Substitutions in a nanobody directed at a cupin protein

A tryptophan in a loop of the target, just beyond an isoleucine and an aspartate, marked the site. The target was a cupin domain-containing protein from Hyphomicrobiales, possibly a single domain of it, and the binder was a 112-residue nanobody.

Target sequence: MQVPPSPGTPGLEAFSQSAQERSWEPLFPDFGDSSPLLSILRVDAQTGGAVIVLKFPADFHFPKHTHLKSETTFLLAGTHYFEDCDAGKIFRIEEQGYFFLPPHHVHQAWVKAGSLLVAVLEGGAQIDWVEPPPVPGTPVVFPE

Starting nanobody: EVQLVESGGGLVQAGGSLRLSCVASGITGGLNFVAWYRQPPGNERDWVATIFGKRTIYADSVKGRFTVSRDNAKNTLYLQMNSLEPEDTATYYCWDFRYSIWGQGTLVTVSS

Folding the sequences together gives this model.
């Protein structure tokens, strides 16, 4: 079963979707209007791998976490920082930039308000927290 | 505080059936963006099925044998597992996209 309309042939047809047709859900509902917004564009029926879009109405911090499989993320707008926690190195990604995280890689991220990204999460749109998950009310402090 | 608790696991012979439950507490808006994963002994967690709004998507390995359903009045997600095979032996976890949380899991053992 796929994200797009399904007239007649479930899951196996080529399709397209405009940005206006995209539905958005808050990723962290307790953040209210400051939550990142998630749209799942496609899920691979063999693996659960997901193509998602995130947009950020406010600055946001993802505490340290991993994913079951790799992440590939392309930044369409704004600014994204991530820390490779194994190497202790911080990367800054600007518009049109791209990054890759291998499976089970411990990382954290800081994302500027106005950012828009597309990510491919090969293990599905899931997160394994290493630190407590984010809670509202804490100012986002970007790395220098 | 948001919690997910899985139950219904146990020992079953190949060809048998089990129904798993995932009860959510502390959530708002129902169980509309959730997934089942499983972790076979000594292996990585694997994807089983996803509910995203009105859509349900199954892994090819379980399609036709497993069915996801839910009862939003009880904040409960179900996984009906039929025609079980030894390869289905795993700890089964539910996951909620919106809160990014896992339950503690429920063990299913399928004997040959």
């Amino acid at each position: 079963m796929q994200v797009p309309p399904s007239p007649g042939t479930p899951g196996l047809e080529a399709f397209s979707q405009s940005a206006q047709e995209r539905s958005w859900e808050p990723l962290f509902p307790d953040f209210g209007d400051s939550s990142p917004l998630l749209s799942i564009l496609r899920v691979d029926a063999q693996t659960g791998g997901a193509v998602i879009v995130l947009k950020f109405p406010a600055d946001f911090h993802f505490p340290k976490h991993t994913h079951l499989k790799s992440e590939t993320t392309f930044l369409l707008a704004g600014t994204h920082y991530f820390e490779d926690c194994d190497a202790g190195k911080i990367f800054r990604i600007e518009e049109q930039g791209y990054f890759f995280l291998p499976p089970h890689h411990v990382h954290q991220a800081w994302v500027k308000a106005g950012s828009l990204l597309v990510a491919v999460l090969e293990g599905g749109a899931q997160i394994d927290w290493v630190e407590p998950p984010p809670v509202p009310g804490t100012p986002v402090v970007f790395p220098e | 505080e948001v919690q997910l608790v899985e139950s219904g696991g146990g020992l079953v012979q190949a060809g048998g059936s089990l129904r798993l439950s995932c009860v959510a507490s502390g959530i708002t808006g129902g169980l509309n963006f959730v997934a089942w994963y499983r972790q076979p002994p000594g292996n990585e967690r694997d994807w089983v099925a996803t509910i995203f709004g009105k859509r349900t998507i199954y892994a090819d390995s379980v399609k036709g044998r497993f069915t996801v359903s839910r009862d939003n009045a009880k904040n409960t997600l179900y996984l009906q597992m039929n025609s079980l095979e030894p390869e289905d032996t795993a700890t089964y976890y539910c996951w909620d996209f919106r809160y990014s949380i896992w339950g503690q899991g429920t063990l299913v053992t399928v004997s040959s």

All structures and binding outcomes described here were computed, and none was measured. Numbering is sequential along each chain and follows no antibody scheme. Three-letter names denote target residues unless assigned to the binder. Each step was made on the working design, the best so far, and compared with it.

The first step changed alanine 59 to glycine in CDR2 and serine 100 to glutamine in CDR3. The alanine had grazed the target's Ala45, while the serine lay against Trp129 and hydrogen-bonded to it through its own backbone. Predicted binding moved in neither direction. Glutamine reached Leu27 and Phe28 and kept the backbone bond, which may explain the tolerance. Neither substitution was retained.

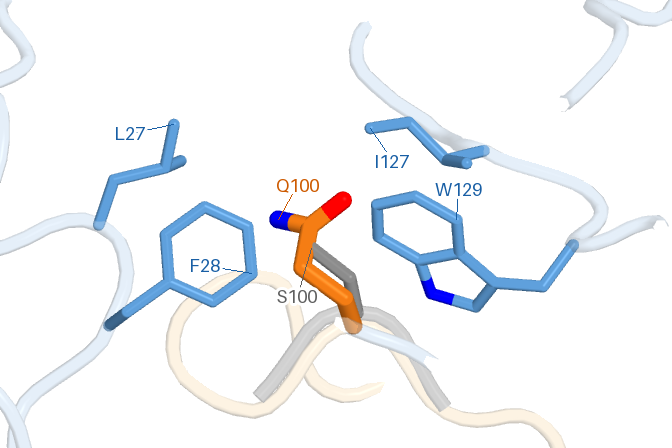
Serine 100 to glutamine near Leu27, Phe28, Ile127 and Trp129, with the old side chain gray, the new one orange and the target's residues blue. In every panel, a dashed line is a polar contact in that particular model; a bond that most other predictions lack is treated as absent in the text.

Next came phenylalanine 33 to methionine in CDR1 and tyrosine 99 to asparagine in CDR3, where the rings had rested on Glu25 and Pro29, respectively. The variant was predicted to be about as able to bind, and was set aside. Methionine met Ala125, asparagine found no stable partner, and the binder's Ser100 bonded to the backbone of Ile127. Gains and losses perhaps cancelled.

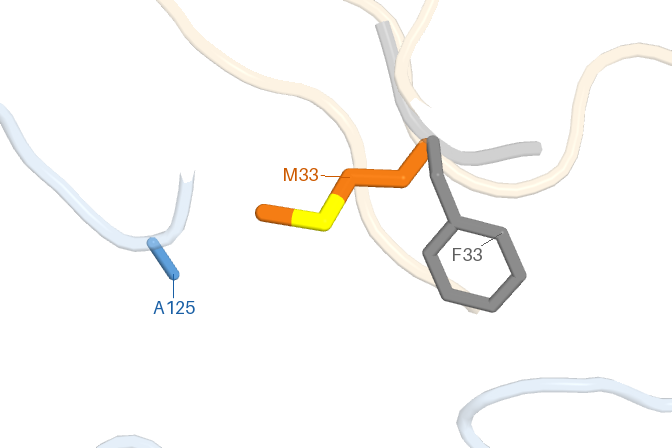
Phenylalanine 33 to methionine beside Ala125, with the old binder superimposed on the new pose.

Arginine 98 to threonine altered a CDR3 residue that had formed a salt bridge with Glu25 and touched Pro29. The modelled complex formed about as readily, and the working design stood. Threonine kept the proline contact, while the binder's Trp95 gained contacts with Ala125 and Ile127. The salt bridge seemed dispensable, as exposed ion pairs often are.

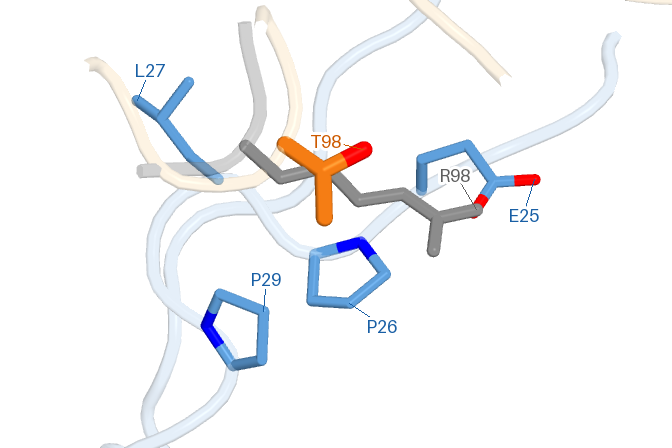
Arginine 98 to threonine near Glu25, Pro26, Leu27 and Pro29.

Serine 100 to valine put a branched, nonpolar group in place of the residue bonded to Trp129. The interface was predicted to bind worse, so serine stayed. Valine lay against Leu27, Phe28 and Ile127 but lacked the backbone hydrogen bond that glutamine had preserved. The added hydrophobic contact apparently did not make up for it.

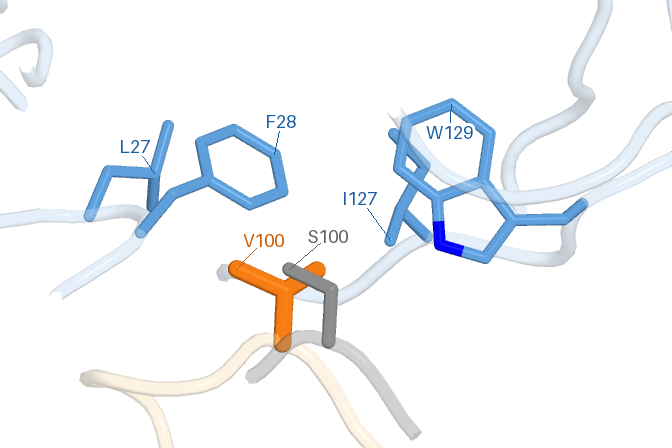
Serine 100 to valine among Leu27, Phe28, Ile127 and Trp129.

Asparagine 32 to tryptophan changed a CDR1 residue with no lasting hold on the target. The predicted complex was far tighter, and this variant became the working design. The indole covered Glu25, Pro26 and Pro29 and hydrogen-bonded to the backbone of Pro26, while the binder's Phe33 gained Leu27. Tryptophan probably suited this stretch because its flat face can stack on prolines while its ring nitrogen donates a hydrogen bond.

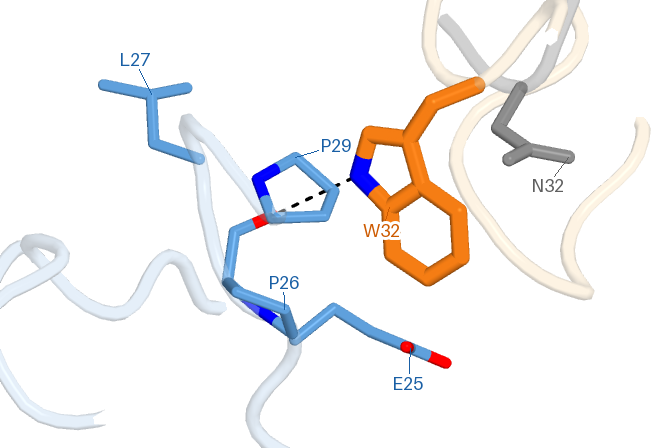
Asparagine 32 to tryptophan near Glu25, Pro26, Leu27 and Pro29, with the old binder superimposed on the new pose.

Lysine 54 to asparagine in CDR2 was combined with tryptophan 95 to arginine in CDR3. The lysine had brushed Glu25, and the tryptophan had leaned on Gln126. In the model, the binder held the target much less firmly, and both substitutions were dropped. Asparagine made no sustained contact, whereas arginine kept Gln126, bonded to the backbone of Ile127 and paired with Asp128. However, the pose shifted, costing the binder's Trp32 its hydrogen bond and its Phe33 and Phe97 their contacts with Leu27 and Phe28. Those losses plausibly outweighed the polar gains.

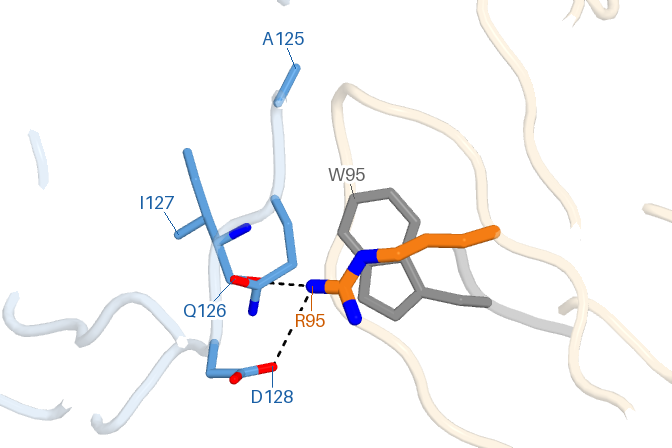
Tryptophan 95 to arginine beside Ala125, Gln126, Ile127 and Asp128.

Glycine 29 to aspartate in CDR1 accompanied isoleucine 57 to phenylalanine in CDR2. The glycine had lacked a regular partner, and the isoleucine had touched Val43. Predicted binding moved upward, and both substitutions entered the working design. The aspartate settled against the target's Pro29, the phenylalanine spanned Ile40 and Val43, and the binder's Asp60 gained a hydrogen bond to Gln46. Fuller coverage of the hydrophobic strand was a likely reason, though neither substitution was tested alone.

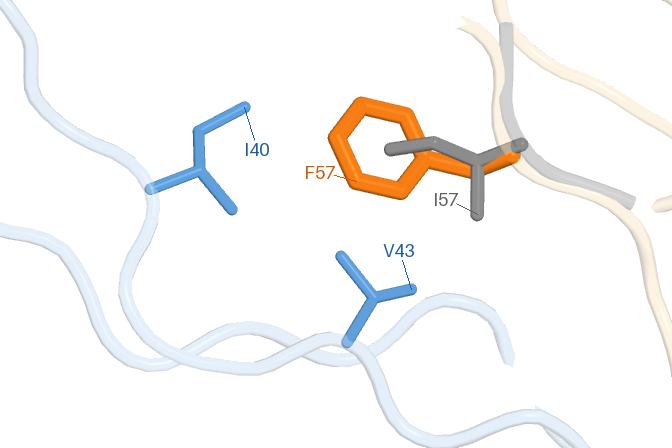
Isoleucine 57 to phenylalanine beside Ile40 and Val43.

The following step changed phenylalanine 97 to aspartate and tyrosine 99 to arginine, both in CDR3. The phenylalanine had nestled among Leu27, Phe28, Ala125 and Ile127, while the tyrosine now only skimmed Trp129 and Pro133. This variant was expected to be far less able to bind and was discarded. Aspartate offered just a hydrogen bond to the backbone of Ile127, and arginine remained peripheral. Trading a ring for a charge in a hydrophobic patch was probably costly, and the binder's Asp29 also came close to the like-charged Asp30.

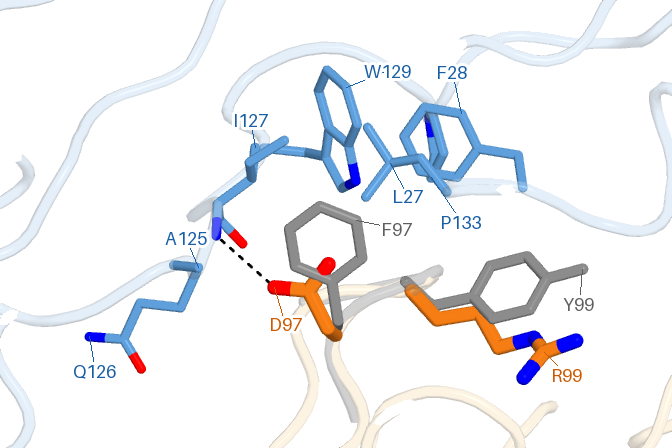
Phenylalanine 97 to aspartate and tyrosine 99 to arginine, with Leu27, Phe28, Ala125, Ile127, Trp129 and Pro133.

Lysine 54 to arginine was paired with tyrosine 99 to lysine, at positions in light contact with Glu25 and with Trp129 and Pro133, respectively. The modelled complex formed less readily, and the pair was not kept. Arginine stayed marginal, while the new lysine made a salt bridge with Asp128 and a backbone-to-backbone bond with Trp129. Among other rearrangements, the binder's Asp60, Phe97 and Arg98 lost their links to Gln46, Ala125 and Trp129, which may have offset the gains.

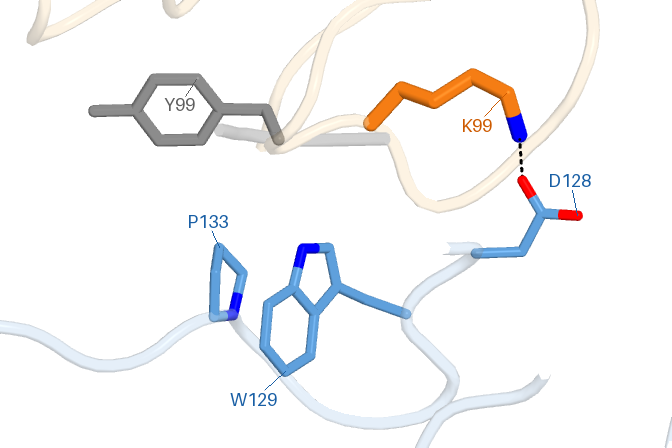
Tyrosine 99 to lysine near Asp128, Trp129 and Pro133.

Serine 100 to asparagine revisited a residue that by now fitted against Ile127, Asp128 and Trp129 and hydrogen-bonded to the backbone of Trp129. The interface was predicted to bind far worse, and serine again remained. Asparagine still touched Asp128 and Trp129 but lost the bond and the Ile127 contact. As with valine, the missing bond seemed to matter, and polarity alone did not suffice.

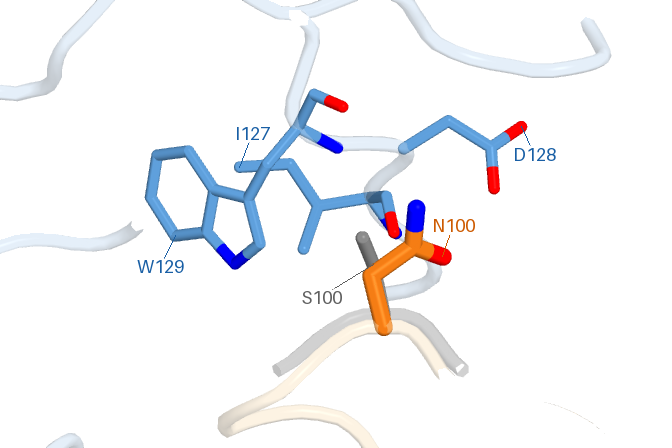
Serine 100 to asparagine beside Ile127, Asp128 and Trp129.

Phenylalanine 52 to serine in CDR2 was introduced with tyrosine 99 to serine. The phenylalanine had covered Glu25, Leu38 and Ile40, and the tyrosine had lain at the edge of Trp129 and Pro133. The predicted complex was much weaker, and the working design was unchanged. Both serines scarcely reached the target, and the binder's Asp29 again approached Asp30. Uncovering the hydrophobic strand was a plausible cause, although the paired substitutions could not be separated.

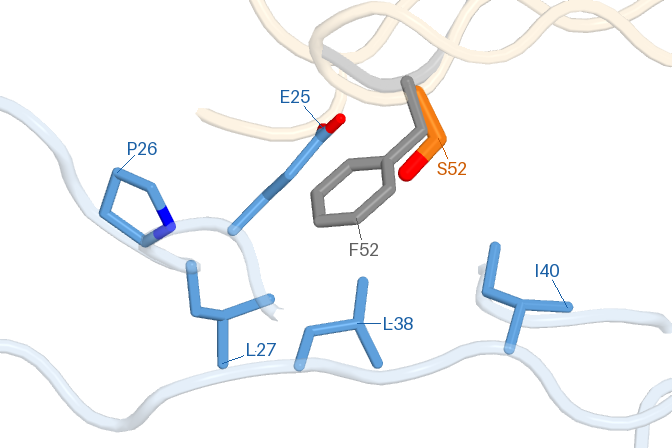
Phenylalanine 52 to serine near Glu25, Pro26, Leu27, Leu38 and Ile40.

Phenylalanine 33 to tyrosine and valine 34 to serine were made together in CDR1. The phenylalanine had touched Leu27 and Ala125, whereas the valine had no consistent target contact. The binder was predicted to hold the target more firmly, and both were carried forward. Tyrosine kept the old contacts and added Leu38, while serine stayed off the interface. The binder's Trp95 also gained Ala125, and the backbone of its Phe97 bonded to Trp129. Either the longer side chain or an indirect effect of the serine could have improved the fit.

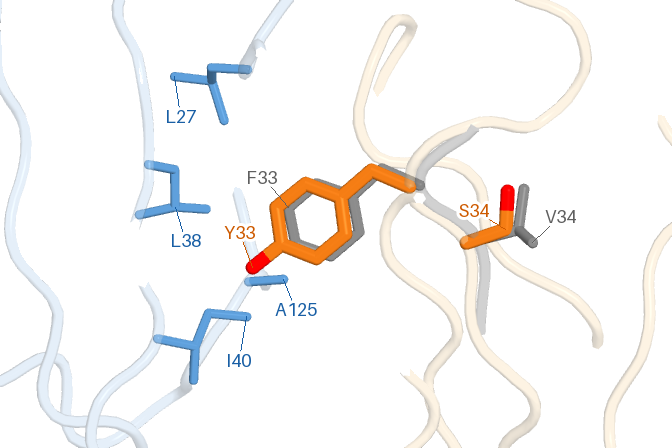
Phenylalanine 33 to tyrosine and valine 34 to serine, with Leu27, Leu38, Ile40 and Ala125.

Tyrosine 33 to tryptophan enlarged the ring lying on Leu27, Leu38 and Ala125. Predicted binding moved downward, and tyrosine was retained. Tryptophan touched the same residues, so the contacts did not explain the result, though its bulk may have fitted less comfortably.

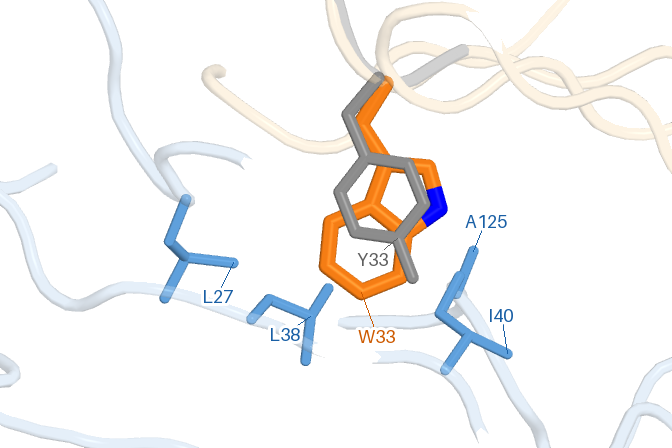
Tyrosine 33 to tryptophan among Leu27, Leu38, Ile40 and Ala125.

Lysine 54 to arginine was then combined with serine 100 to alanine. The lysine had lightly met Glu25, and the serine had bonded to the backbone of Trp129. The variant was expected to be much less able to bind and was not adopted. Arginine lost touch with the target, and the binder's Asp29 neared Asp30. Alanine preserved the packing on Ile127, Asp128 and Trp129 but had no hydroxyl for the bond. This agreed with the valine and asparagine results, although the arginine may have contributed.

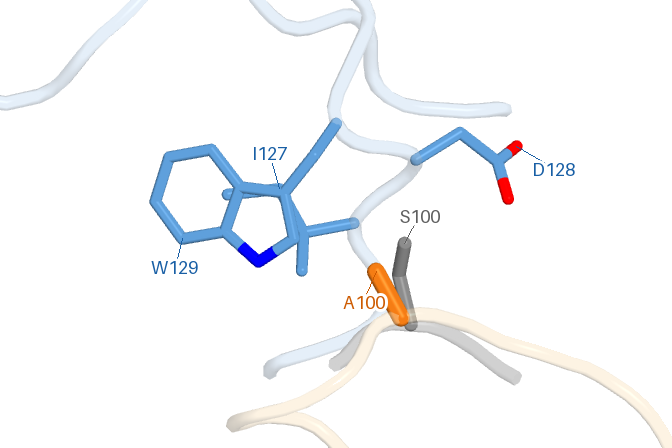
Serine 100 to alanine beside Ile127, Asp128 and Trp129.

Tyrosine 58 to threonine in CDR2 came with tyrosine 99 to phenylalanine. The former tyrosine had grazed Ala45, and the latter had rested on Pro133. The modelled complex formed far less readily, and both tyrosines stayed. The replacements made only glancing contacts, and the binder's Asp60, Trp95 and Phe97 lost their links to Gln46, Ala125 and Trp129. The damage appeared largely indirect and could not be assigned to either substitution.

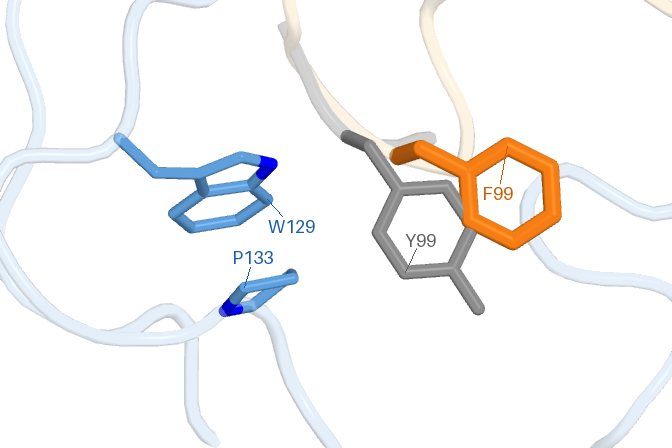
Tyrosine 99 to phenylalanine near Trp129 and Pro133.

The best design overall therefore carried glycine 29 to aspartate, asparagine 32 to tryptophan, phenylalanine 33 to tyrosine, valine 34 to serine and isoleucine 57 to phenylalanine. It was predicted to bind far better than the starting nanobody, with a confidently modelled interface.

Final nanobody: EVQLVESGGGLVQAGGSLRLSCVASGITDGLWYSAWYRQPPGNERDWVATIFGKRTFYADSVKGRFTVSRDNAKNTLYLQMNSLEPEDTATYYCWDFRYSIWGQGTLVTVSS

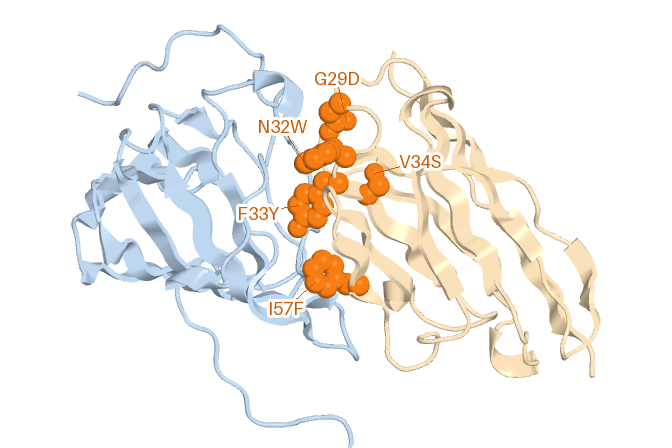
The final complex, with the target pale blue, the binder pale orange and side chains differing from the start shown as orange spheres.

The predictions favored a binder that covered this target's nonpolar surfaces with aromatic rings and hydrogen-bonded to its loop backbones. The clearest case was tryptophan at binder position 32, against Pro26 and Pro29. The favored arrangement also placed tyrosine 33 on Leu27, Leu38 and Ala125, phenylalanines 52 and 57 along Leu38, Ile40 and Val43, and tryptophan 95 and phenylalanine 97 around Ile127, although most of this evidence came from paired substitutions. Position 100 was best left as serine, bonded to Trp129. The binder's Trp47 and Asp60 held the region around Ala45 but were never varied.

The predictions argued against charges at binder positions 95 and 97, a small residue at 52, tryptophan at 33, and any residue at 100 that gave up the bond to Trp129. New salt bridges to Asp128 did not rescue variants that lost contacts elsewhere.